# Shaping an antibody against a HicA family toxin

The surface our antibody covers is a helix, a neighbouring strand and nearby loops, rich in charged side chains. It belongs to a bacterial HicA family toxin from a type II toxin-antitoxin system.

Here is the target: MPLKPLHFREVIRKLEAAGFEEISQKGSHVKFGKSTDEGTLTAIVPRYREITIGTLGSILRQAGISVEEFNAL

And here is the starting antibody Fv: VH: QVQLVQSGAEVKKPGASVKVSCKASGYIFKYDRIHWVRQAPGQGLEWMGYILPYYGNTKYNEKFKGKATMTSDTSASTAYMELSSLRSDDTAVYYCARDDYLTWAMDYWGQGTTVTVSS VL: DIVMTQSPSTLSASVGDRVTITCKASQSVDIDVAWYQQKPGKAPKLLISDASNLASGVPSRFSGSGSGTEFTLTISSLQPDDFATYFCQQNGISSFTFGQGTKLEIK

The predicted pose of the binder on its target:
């Protein structure tokens, strides 16, 4: 399934389901992190009612999550 | 129908611990966060934290770090909250509540568990 | 931490009255506000999500509005069943802060 625009809360729920936790919040952006054997992965989620496909792709790239993996969460 | 059923009332002495359970039914337990909210007698609502059962991640209100421990058992569709080193000002009703994943509003609540801490 | 301040703390009104309860956030929370009703001895019940979305099964006399820092809950025609305490809540990412509550007493 391809990515579609999502509400920031749904993106956050999926990141949390993938083991990410909130590290900090700065303005409208929330930073998430997950410790792995290879180091800490981080992703930044803007608190937008609609996260565009482009922004979502960037978030998934930062998080190391495939589209298939993300859509299944 | 979505339902959250909590364990029964507890009377404890100072210094003891208590573990409150919250059994969920009517939805897929692992996908939605379970919050814990306390209400001291005659007081308002105070958010304590949540757990996401899918991974077991928690987030605590800073006030309750070290006091509350939130866990879950996905096979039993049950969330737990343990309070340690109880004091008289821990006397309260403790609610569990599910949040809606799109709005994060607490759309379903347990009936509450009264914990009384007295000598 | 975001502080949610409700006003008034206590409100007396008659059946049929239009009542409004206000909630102020210490910093912008966009529309990330919910409203709950709680009757004595009962769990809270969700009324409004996202500042204005009426929850399923909630009577249409309840409505919510606001964005940013100021939010209102309105009951257009007060009924005997509406005697309760009302809480606003910001439900954003960091913490899930409740207002202190407004007790609605029927005259």
């Amino acid at each position: 399934m391809p990515l579609k625009p999502l509400h920031f809360r749904e993106v956050i729920r999926k990141l949390e389901a993938a083991g990410f936790e909130e590290i900090s919040q700065k303005g409208s952006h929330v930073k998430f992190g997950k410790s792995t054997d290879e180091g800490t992965l981080t992703a930044i989620v803007p608190r937008y009612r609609e996260i565009t496909i482009g922004t979502l792709g960037s978030i998934l790239r930062q998080a190391g999550i495939s589209v298939e993996e993300f859509n299944a969460l | 129908q979505v339902q959250l059923v909590q364990s029964g009332a507890e009377v404890k002495k100072p210094g003891a611990s208590v573990k409150v359970s919250c059994k969920a039914s009517g939805y897929i337990f692992k996908y939605d966060r379970i919050h814990w909210v306390r209400q001291a007698p005659g007081q308002g609502l105070e958010w304590m934290g949540y757990i996401l059962p899918y991974y077991g991640n928690t987030k605590y209100n800073e006030k309750f770090k070290g006091k509350a421990t939130m866990t879950s058992d996905t096979s039993a569709s049950t969330a737990y909250m343990e309070l340690s080193s109880l004091r008289s000002d821990d006397t309260a009703v403790y609610y569990c509540a599910r949040d809606d994943y799109l709005t994060w509003a607490m759309d379903y609540w347990g009936q509450g568990t009264t914990v009384t801490v007295s000598s | 931490d975001i502080v949610m301040t409700q006003s008034p703390s206590t409100l007396s009104a008659s059946v049929g009255d239009r009542v409004t309860i206000t909630c102020k956030a210490s910093q912008s929370v966009d529309i990330d506000v919910a409203w709950y009703q709680q009757k004595p001895g009962k769990a809270p019940k969700l009324l409004i999500s996202d500042a204005s979305n009426l929850a399923s099964g909630v009577p249409s006399r309840f409505s919510g509005s606001g964005s940013g820092t100021e939010f209102t809950l309105t009951i257009s025609s007060l009924q005997p069943d509406d005697f309760a305490t009302y809480f606003c809540q910001q439900n954003g990412i960091s913490s899930f802060t409740f207002g202190q509550g407004t007790k609605l007493e029927i005259k």

Every structure and binding effect here is computed rather than measured, and may be mistaken. H: and L: mark the antibody's heavy and light chains, each numbered sequentially, and residues without a prefix are the target's. We compare each mutant with the parent, the best design so far.

## H:asparagine 57 to phenylalanine, L:asparagine 91 to leucine

If H:Phe57 and L:Leu91 are engineered in, the target is predicted to find this antibody a far tighter partner. H:Asn57 hydrogen-bonds to the backbone of Glu16 and Phe20. The ring gives up those bonds and lies against Glu16 and Glu21, perhaps burying more surface. L:Leu91 only grazes Arg9, like its predecessor, though we cannot apportion the credit. Both changes go forward.

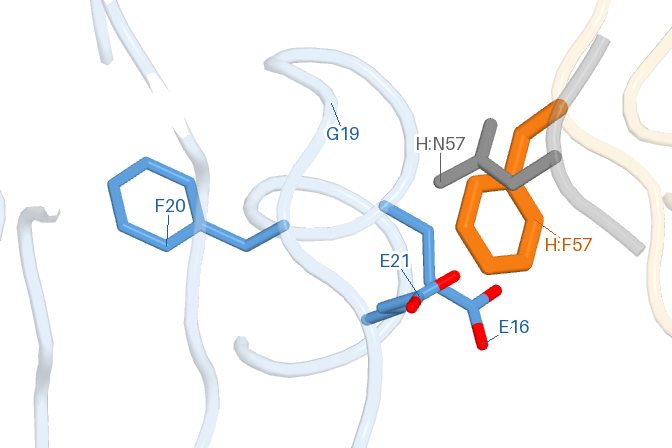
H:asparagine 57 to phenylalanine, with the old side chain gray, the new one orange, and target Glu16, Gly19, Phe20 and Glu21 blue. Throughout, dashed lines are the polar contacts of just the one model drawn; the description keeps to bonds found in a majority of the models.

## H:lysine 59 to histidine, H:threonine 103 to tryptophan

With H:His59 and H:Trp103, interaction is expected to be strongly disfavoured. In the parent, H:Lys59 forms a salt bridge with Glu22, and the H:Thr103 backbone hydrogen-bonds to Arg9. The mutant has no reliable structure, so lost charge and added bulk are only suspects. We keep the parent.

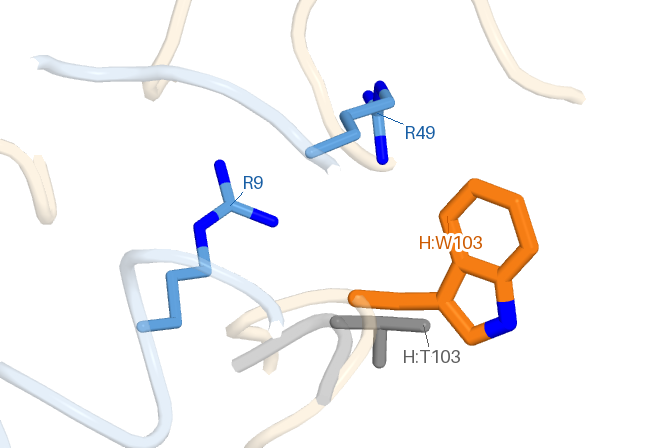
H:threonine 103 to tryptophan, beside Arg9 and Arg49.

## H:tyrosine 101 to valine, L:isoleucine 31 to valine

For these two valines, predicted binding is far lower. H:Tyr101 rests on Glu10, and L:Ile31 on Arg49. Smaller side chains may fall short of those partners, but the mutant's placement is uncertain. The parent stays.

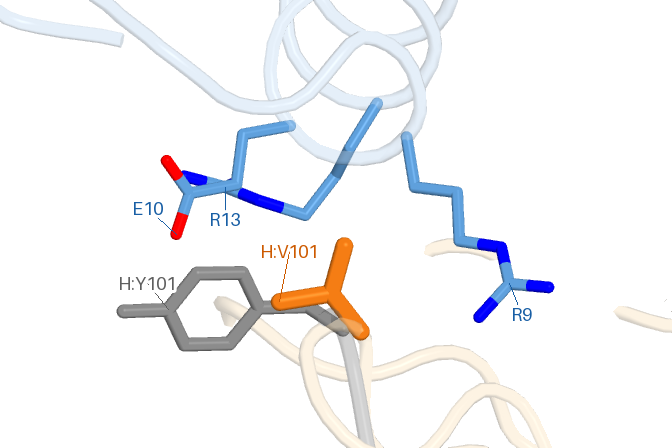
H:tyrosine 101 to valine, beside Arg9, Glu10 and Arg13.

## H:arginine 33 to glycine, H:phenylalanine 57 to asparagine

In the modelled complex, H:Gly33 with H:Asn57 sharply reduces affinity. Glycine cannot replace the salt bridge from H:Arg33 to Glu16, and the ring covering that same glutamate goes too. That is an inference from the parent, which we keep, since no dependable pose emerges.

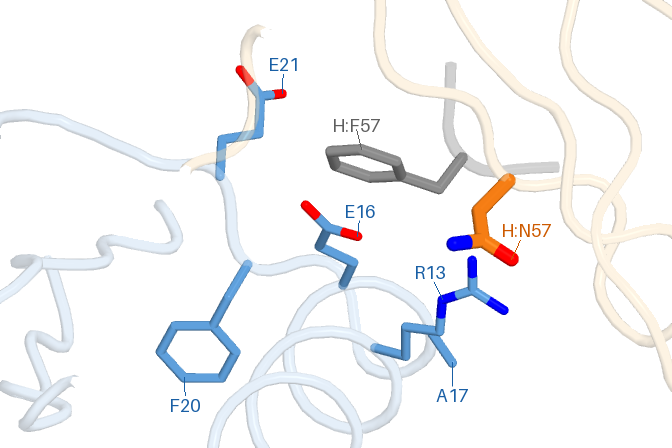
H:phenylalanine 57 to asparagine, near Arg13, Glu16, Ala17, Phe20 and Glu21.

## H:arginine 33 to lysine, H:phenylalanine 57 to glutamate

Given H:Lys33 and H:Glu57, the target is predicted to find the antibody a much looser partner. Lysine keeps arginine's charge but has less reach toward Glu16, while the new glutamate could repel Glu16 and Glu21. We have no trustworthy structure to check either idea, and neither change is kept.

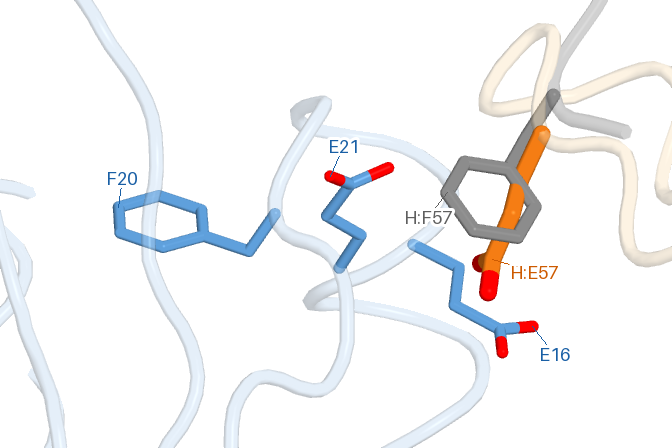
H:phenylalanine 57 to glutamate, laid onto the parent's pose beside Glu16, Phe20 and Glu21.

## H:phenylalanine 57 to asparagine, L:aspartate 32 to glutamate

With H:Asn57 and L:Glu32, interaction is computed to be disfavoured. The longer acid keeps the salt bridges to Arg9 and Arg47 and adds packing against Phe8 and Arg9. H:Asn57 regains its bond to the Phe20 backbone but no longer covers Glu16, a loss that may outweigh those gains. The parent stands.

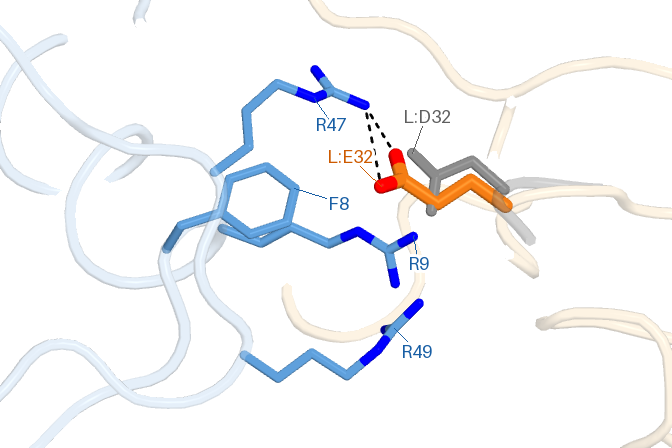
L:aspartate 32 to glutamate, among Phe8, Arg9, Arg47 and Arg49.

## H:tyrosine 50 to lysine, H:phenylalanine 57 to arginine

For H:Lys50 with H:Arg57, predicted binding is much lower. Lysine replaces tyrosine's hydrogen bond and packing at Glu16 with a salt bridge. Arginine touches Glu21 and bonds to the Gly19 backbone, but leaves Glu16. Complementary charge apparently does not repay the loss of both rings, so we keep the parent.

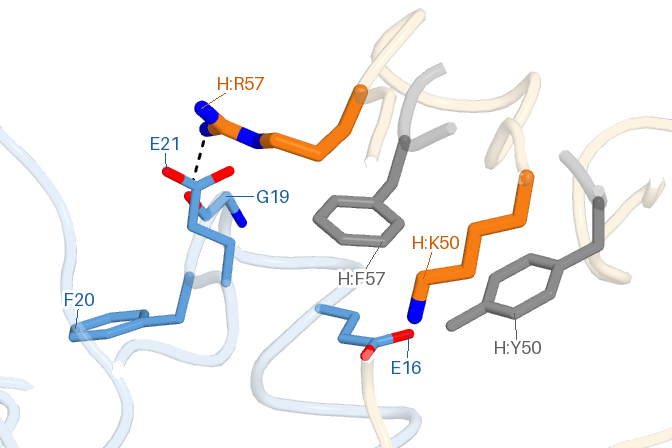
H:tyrosine 50 to lysine and H:phenylalanine 57 to arginine, with Glu16, Gly19, Phe20 and Glu21.

## H:phenylalanine 57 to asparagine, H:leucine 102 to proline

Combining H:Asn57 with H:Pro102 greatly reduces computed affinity. The parent's H:Leu102 backbone hydrogen-bonds to Arg9, and proline might distort that loop just as the ring over Glu16 and Glu21 is lost. The mutant's geometry remains unresolved, and we set it aside.

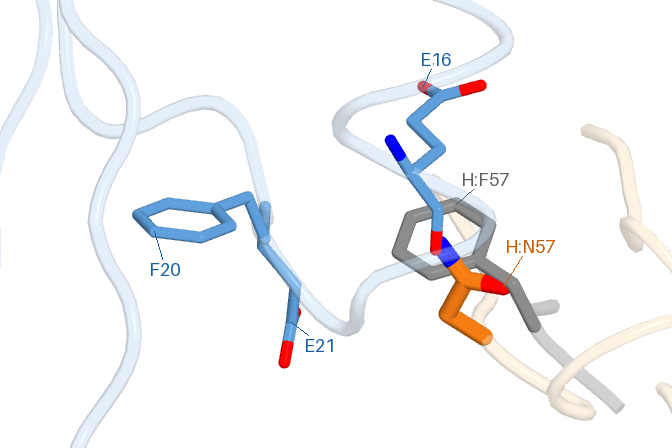
H:phenylalanine 57 to asparagine, beside Glu16, Phe20 and Glu21.

## H:tyrosine 31 to arginine, H:lysine 59 to glycine

If H:Arg31 and H:Gly59 go in, the target is expected to find a far looser partner. H:Tyr31 only brushes Arg13, and arginine merely brushes Arg13 and Ala72. Glycine, however, removes the salt bridge to Glu22, which seems the likelier cost. The parent remains.

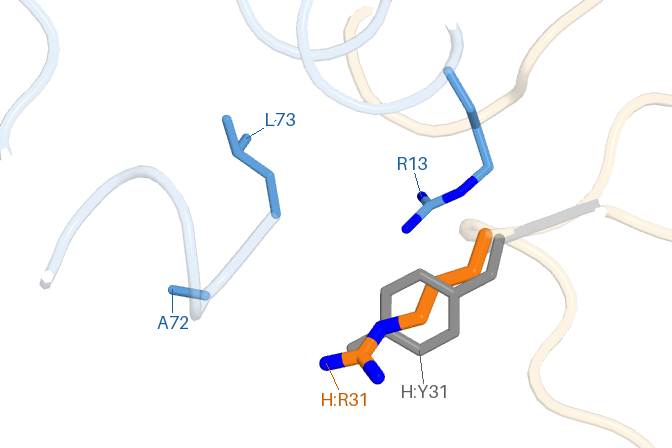
H:tyrosine 31 to arginine, near Arg13, Ala72 and Leu73.

## H:leucine 52 to aspartate, H:phenylalanine 57 to asparagine

With H:Asp52 and H:Asn57, interaction is predicted to be heavily disfavoured. H:Leu52 lies against Arg13, Glu16 and Ala17. The changes strip hydrophobic cover from Glu16 and probably put a like charge beside it, although the mutant cannot be placed with confidence. Neither goes forward.

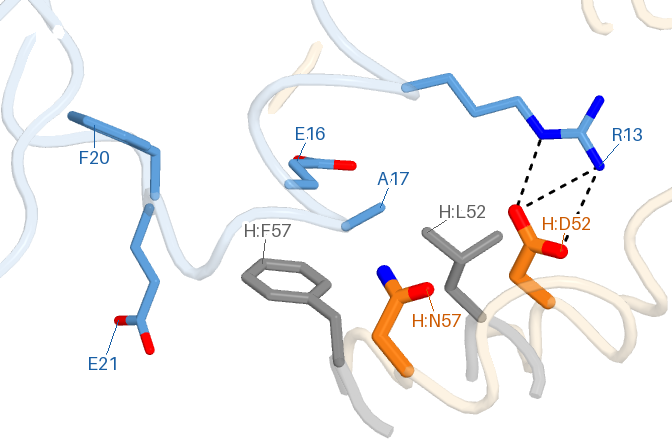
H:leucine 52 to aspartate and H:phenylalanine 57 to asparagine, with Arg13, Glu16, Ala17, Phe20 and Glu21.

## H:tyrosine 50 to arginine, H:tyrosine 55 to tryptophan

For H:Arg50 with H:Trp55, predicted binding is higher. Arginine trades tyrosine's contacts with Glu16 for a salt bridge to Glu22. Where H:Tyr55 touches Ala17 and Leu73, tryptophan covers Ala18 and Gly19 and hydrogen-bonds to the backbone of Glu16 and Ala17. Its ring NH plausibly suits the free carbonyls at this helix end. Meanwhile, H:Phe57 shifts from Glu16 toward Gly19 and Phe20. This mutant becomes the parent.

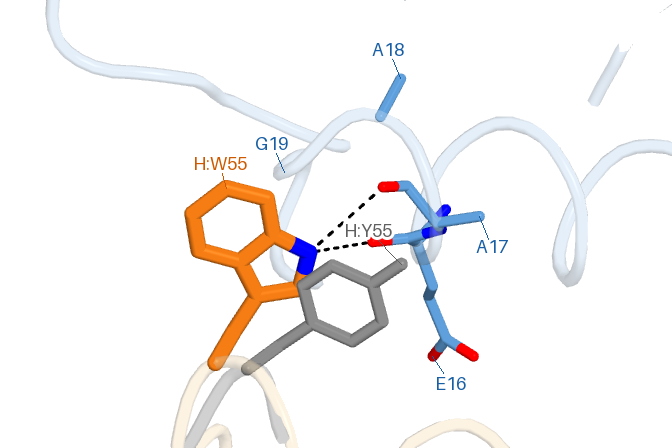
H:tyrosine 55 to tryptophan, with the old binder laid onto the new pose beside Glu16, Ala17, Ala18 and Gly19.

## H:leucine 52 to isoleucine, L:serine 94 to arginine

In the modelled complex, H:Ile52 with L:Arg94 enhances affinity. Isoleucine keeps leucine's contact with Glu16. L:Ser94 bonds through its backbone to Gln25, whereas arginine lies along Glu22, forms a salt bridge with it and bonds to the Ile23 backbone. Elsewhere, H:Arg50 loses its bridge to Glu22 and H:Asp99 gains one to Arg13, so the benefit may be spread out. We carry both changes forward.

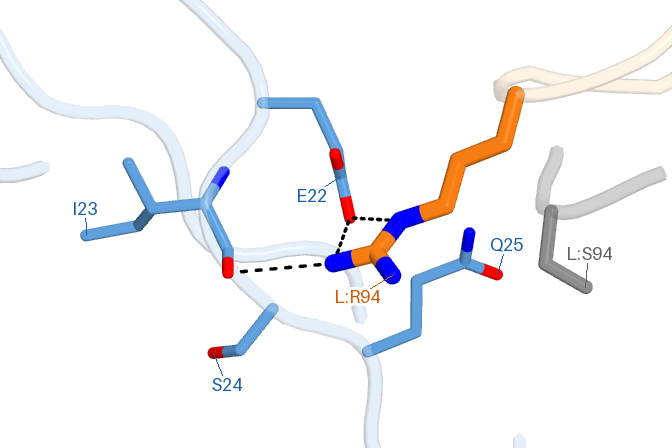
L:serine 94 to arginine, beside Glu22, Ile23, Ser24 and Gln25.

## H:phenylalanine 57 to asparagine, L:serine 95 to proline

Given H:Asn57 and L:Pro95, the target is predicted to find a much looser partner. Asparagine still touches Glu21 but loses Gly19, and the salt bridges from H:Lys59 to Glu22 and H:Asp32 to Arg13 disappear. Neither L:Ser95 nor the proline makes steady target contact, though proline could reshape the loop. We keep the parent.

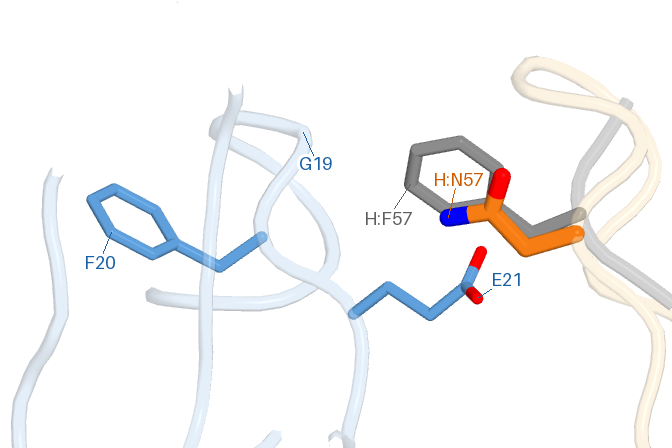
H:phenylalanine 57 to asparagine, beside Gly19, Phe20 and Glu21.

## H:tryptophan 55 to methionine, H:tyrosine 101 to asparagine

With H:Met55 and H:Asn101, interaction is expected to be strongly disfavoured. Methionine loses tryptophan's hydrogen bonds at the helix end and scarcely reaches Ala17. Asparagine gains a hydrogen bond to Arg13 but gives up tyrosine's contact with Glu10. That bond seems poor compensation for two rings, and the parent stays.

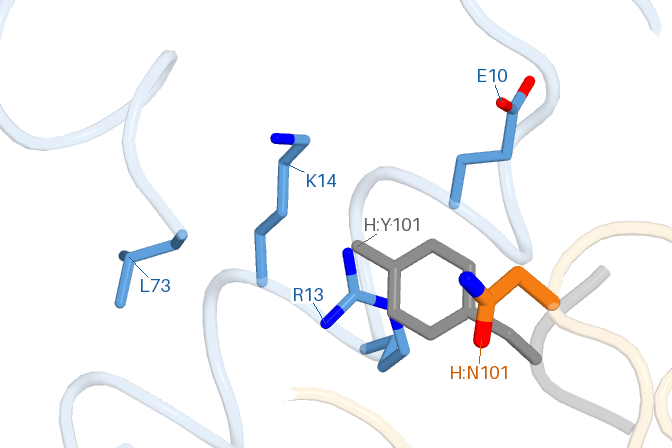
H:tyrosine 101 to asparagine, near Glu10, Arg13, Lys14 and Leu73.

## H:arginine 33 to tyrosine, H:isoleucine 52 to aspartate

For H:Tyr33 with H:Asp52, computed binding is far lower. Tyrosine removes a like charge near Arg13, but also the salt bridge to Glu16, while aspartate puts an acid where isoleucine touches that glutamate. Repulsion is plausible, though no credible pose confirms it. The parent is retained.

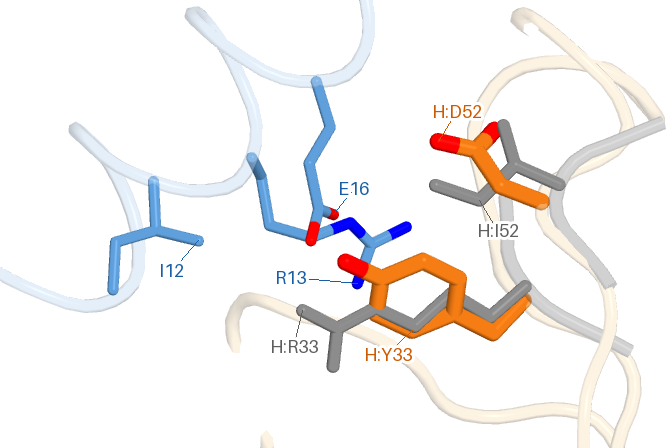
H:arginine 33 to tyrosine and H:isoleucine 52 to aspartate, laid onto the parent's pose near Ile12, Arg13 and Glu16.

## What this target wants

The best design overall is this one: VH: QVQLVQSGAEVKKPGASVKVSCKASGYIFKYDRIHWVRQAPGQGLEWMGRIIPYWGFTKYNEKFKGKATMTSDTSASTAYMELSSLRSDDTAVYYCARDDYLTWAMDYWGQGTTVTVSS VL: DIVMTQSPSTLSASVGDRVTITCKASQSVDIDVAWYQQKPGKAPKLLISDASNLASGVPSRFSGSGSGTEFTLTISSLQPDDFATYFCQQLGIRSFTFGQGTKLEIK

It carries H:Arg50, H:Ile52, H:Trp55, H:Phe57, L:Leu91 and L:Arg94. Its interface is confidently modelled, and its predicted binding is far better than the starting antibody's.

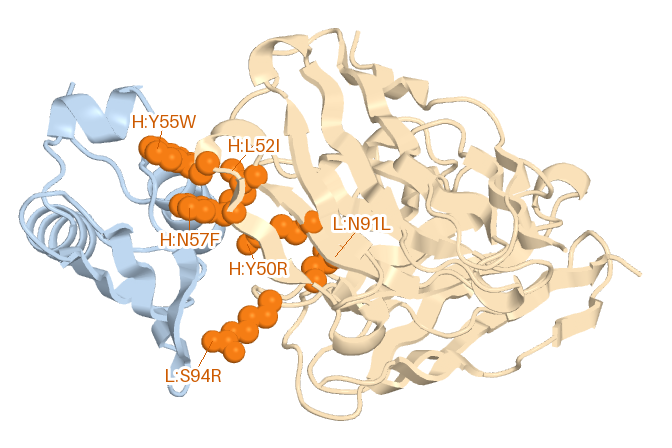
The final complex, with the target pale blue, the binder pale orange and side chains that differ from the start as orange spheres.

The predictions favour large aromatics where the helix ends and the strand begins: H:Trp55 bonding to exposed backbone, and H:Phe57 over Gly19 and Glu21. Along the helix, they favour hydrophobic H:Ile52 against Glu16, with the rings of H:Tyr101 and H:Trp104 covering Arg9, Glu10, Ile12 and Arg13.

They also favour matched charges. H:Arg33 meets Glu16, while H:Lys59 and L:Arg94 meet Glu22. The acids H:Asp32 and H:Asp99 answer Arg13, and L:Asp30, L:Asp32 and L:Asp50 face the patch of Arg9, Arg47 and Arg49.

Because changes come in pairs, advice on any single position remains an inference. Still, the predictions argue against placing acids near Glu16, trading interface rings for smaller or charged side chains, disturbing H:Arg33 or H:Lys59, and putting proline at H:102 or L:95.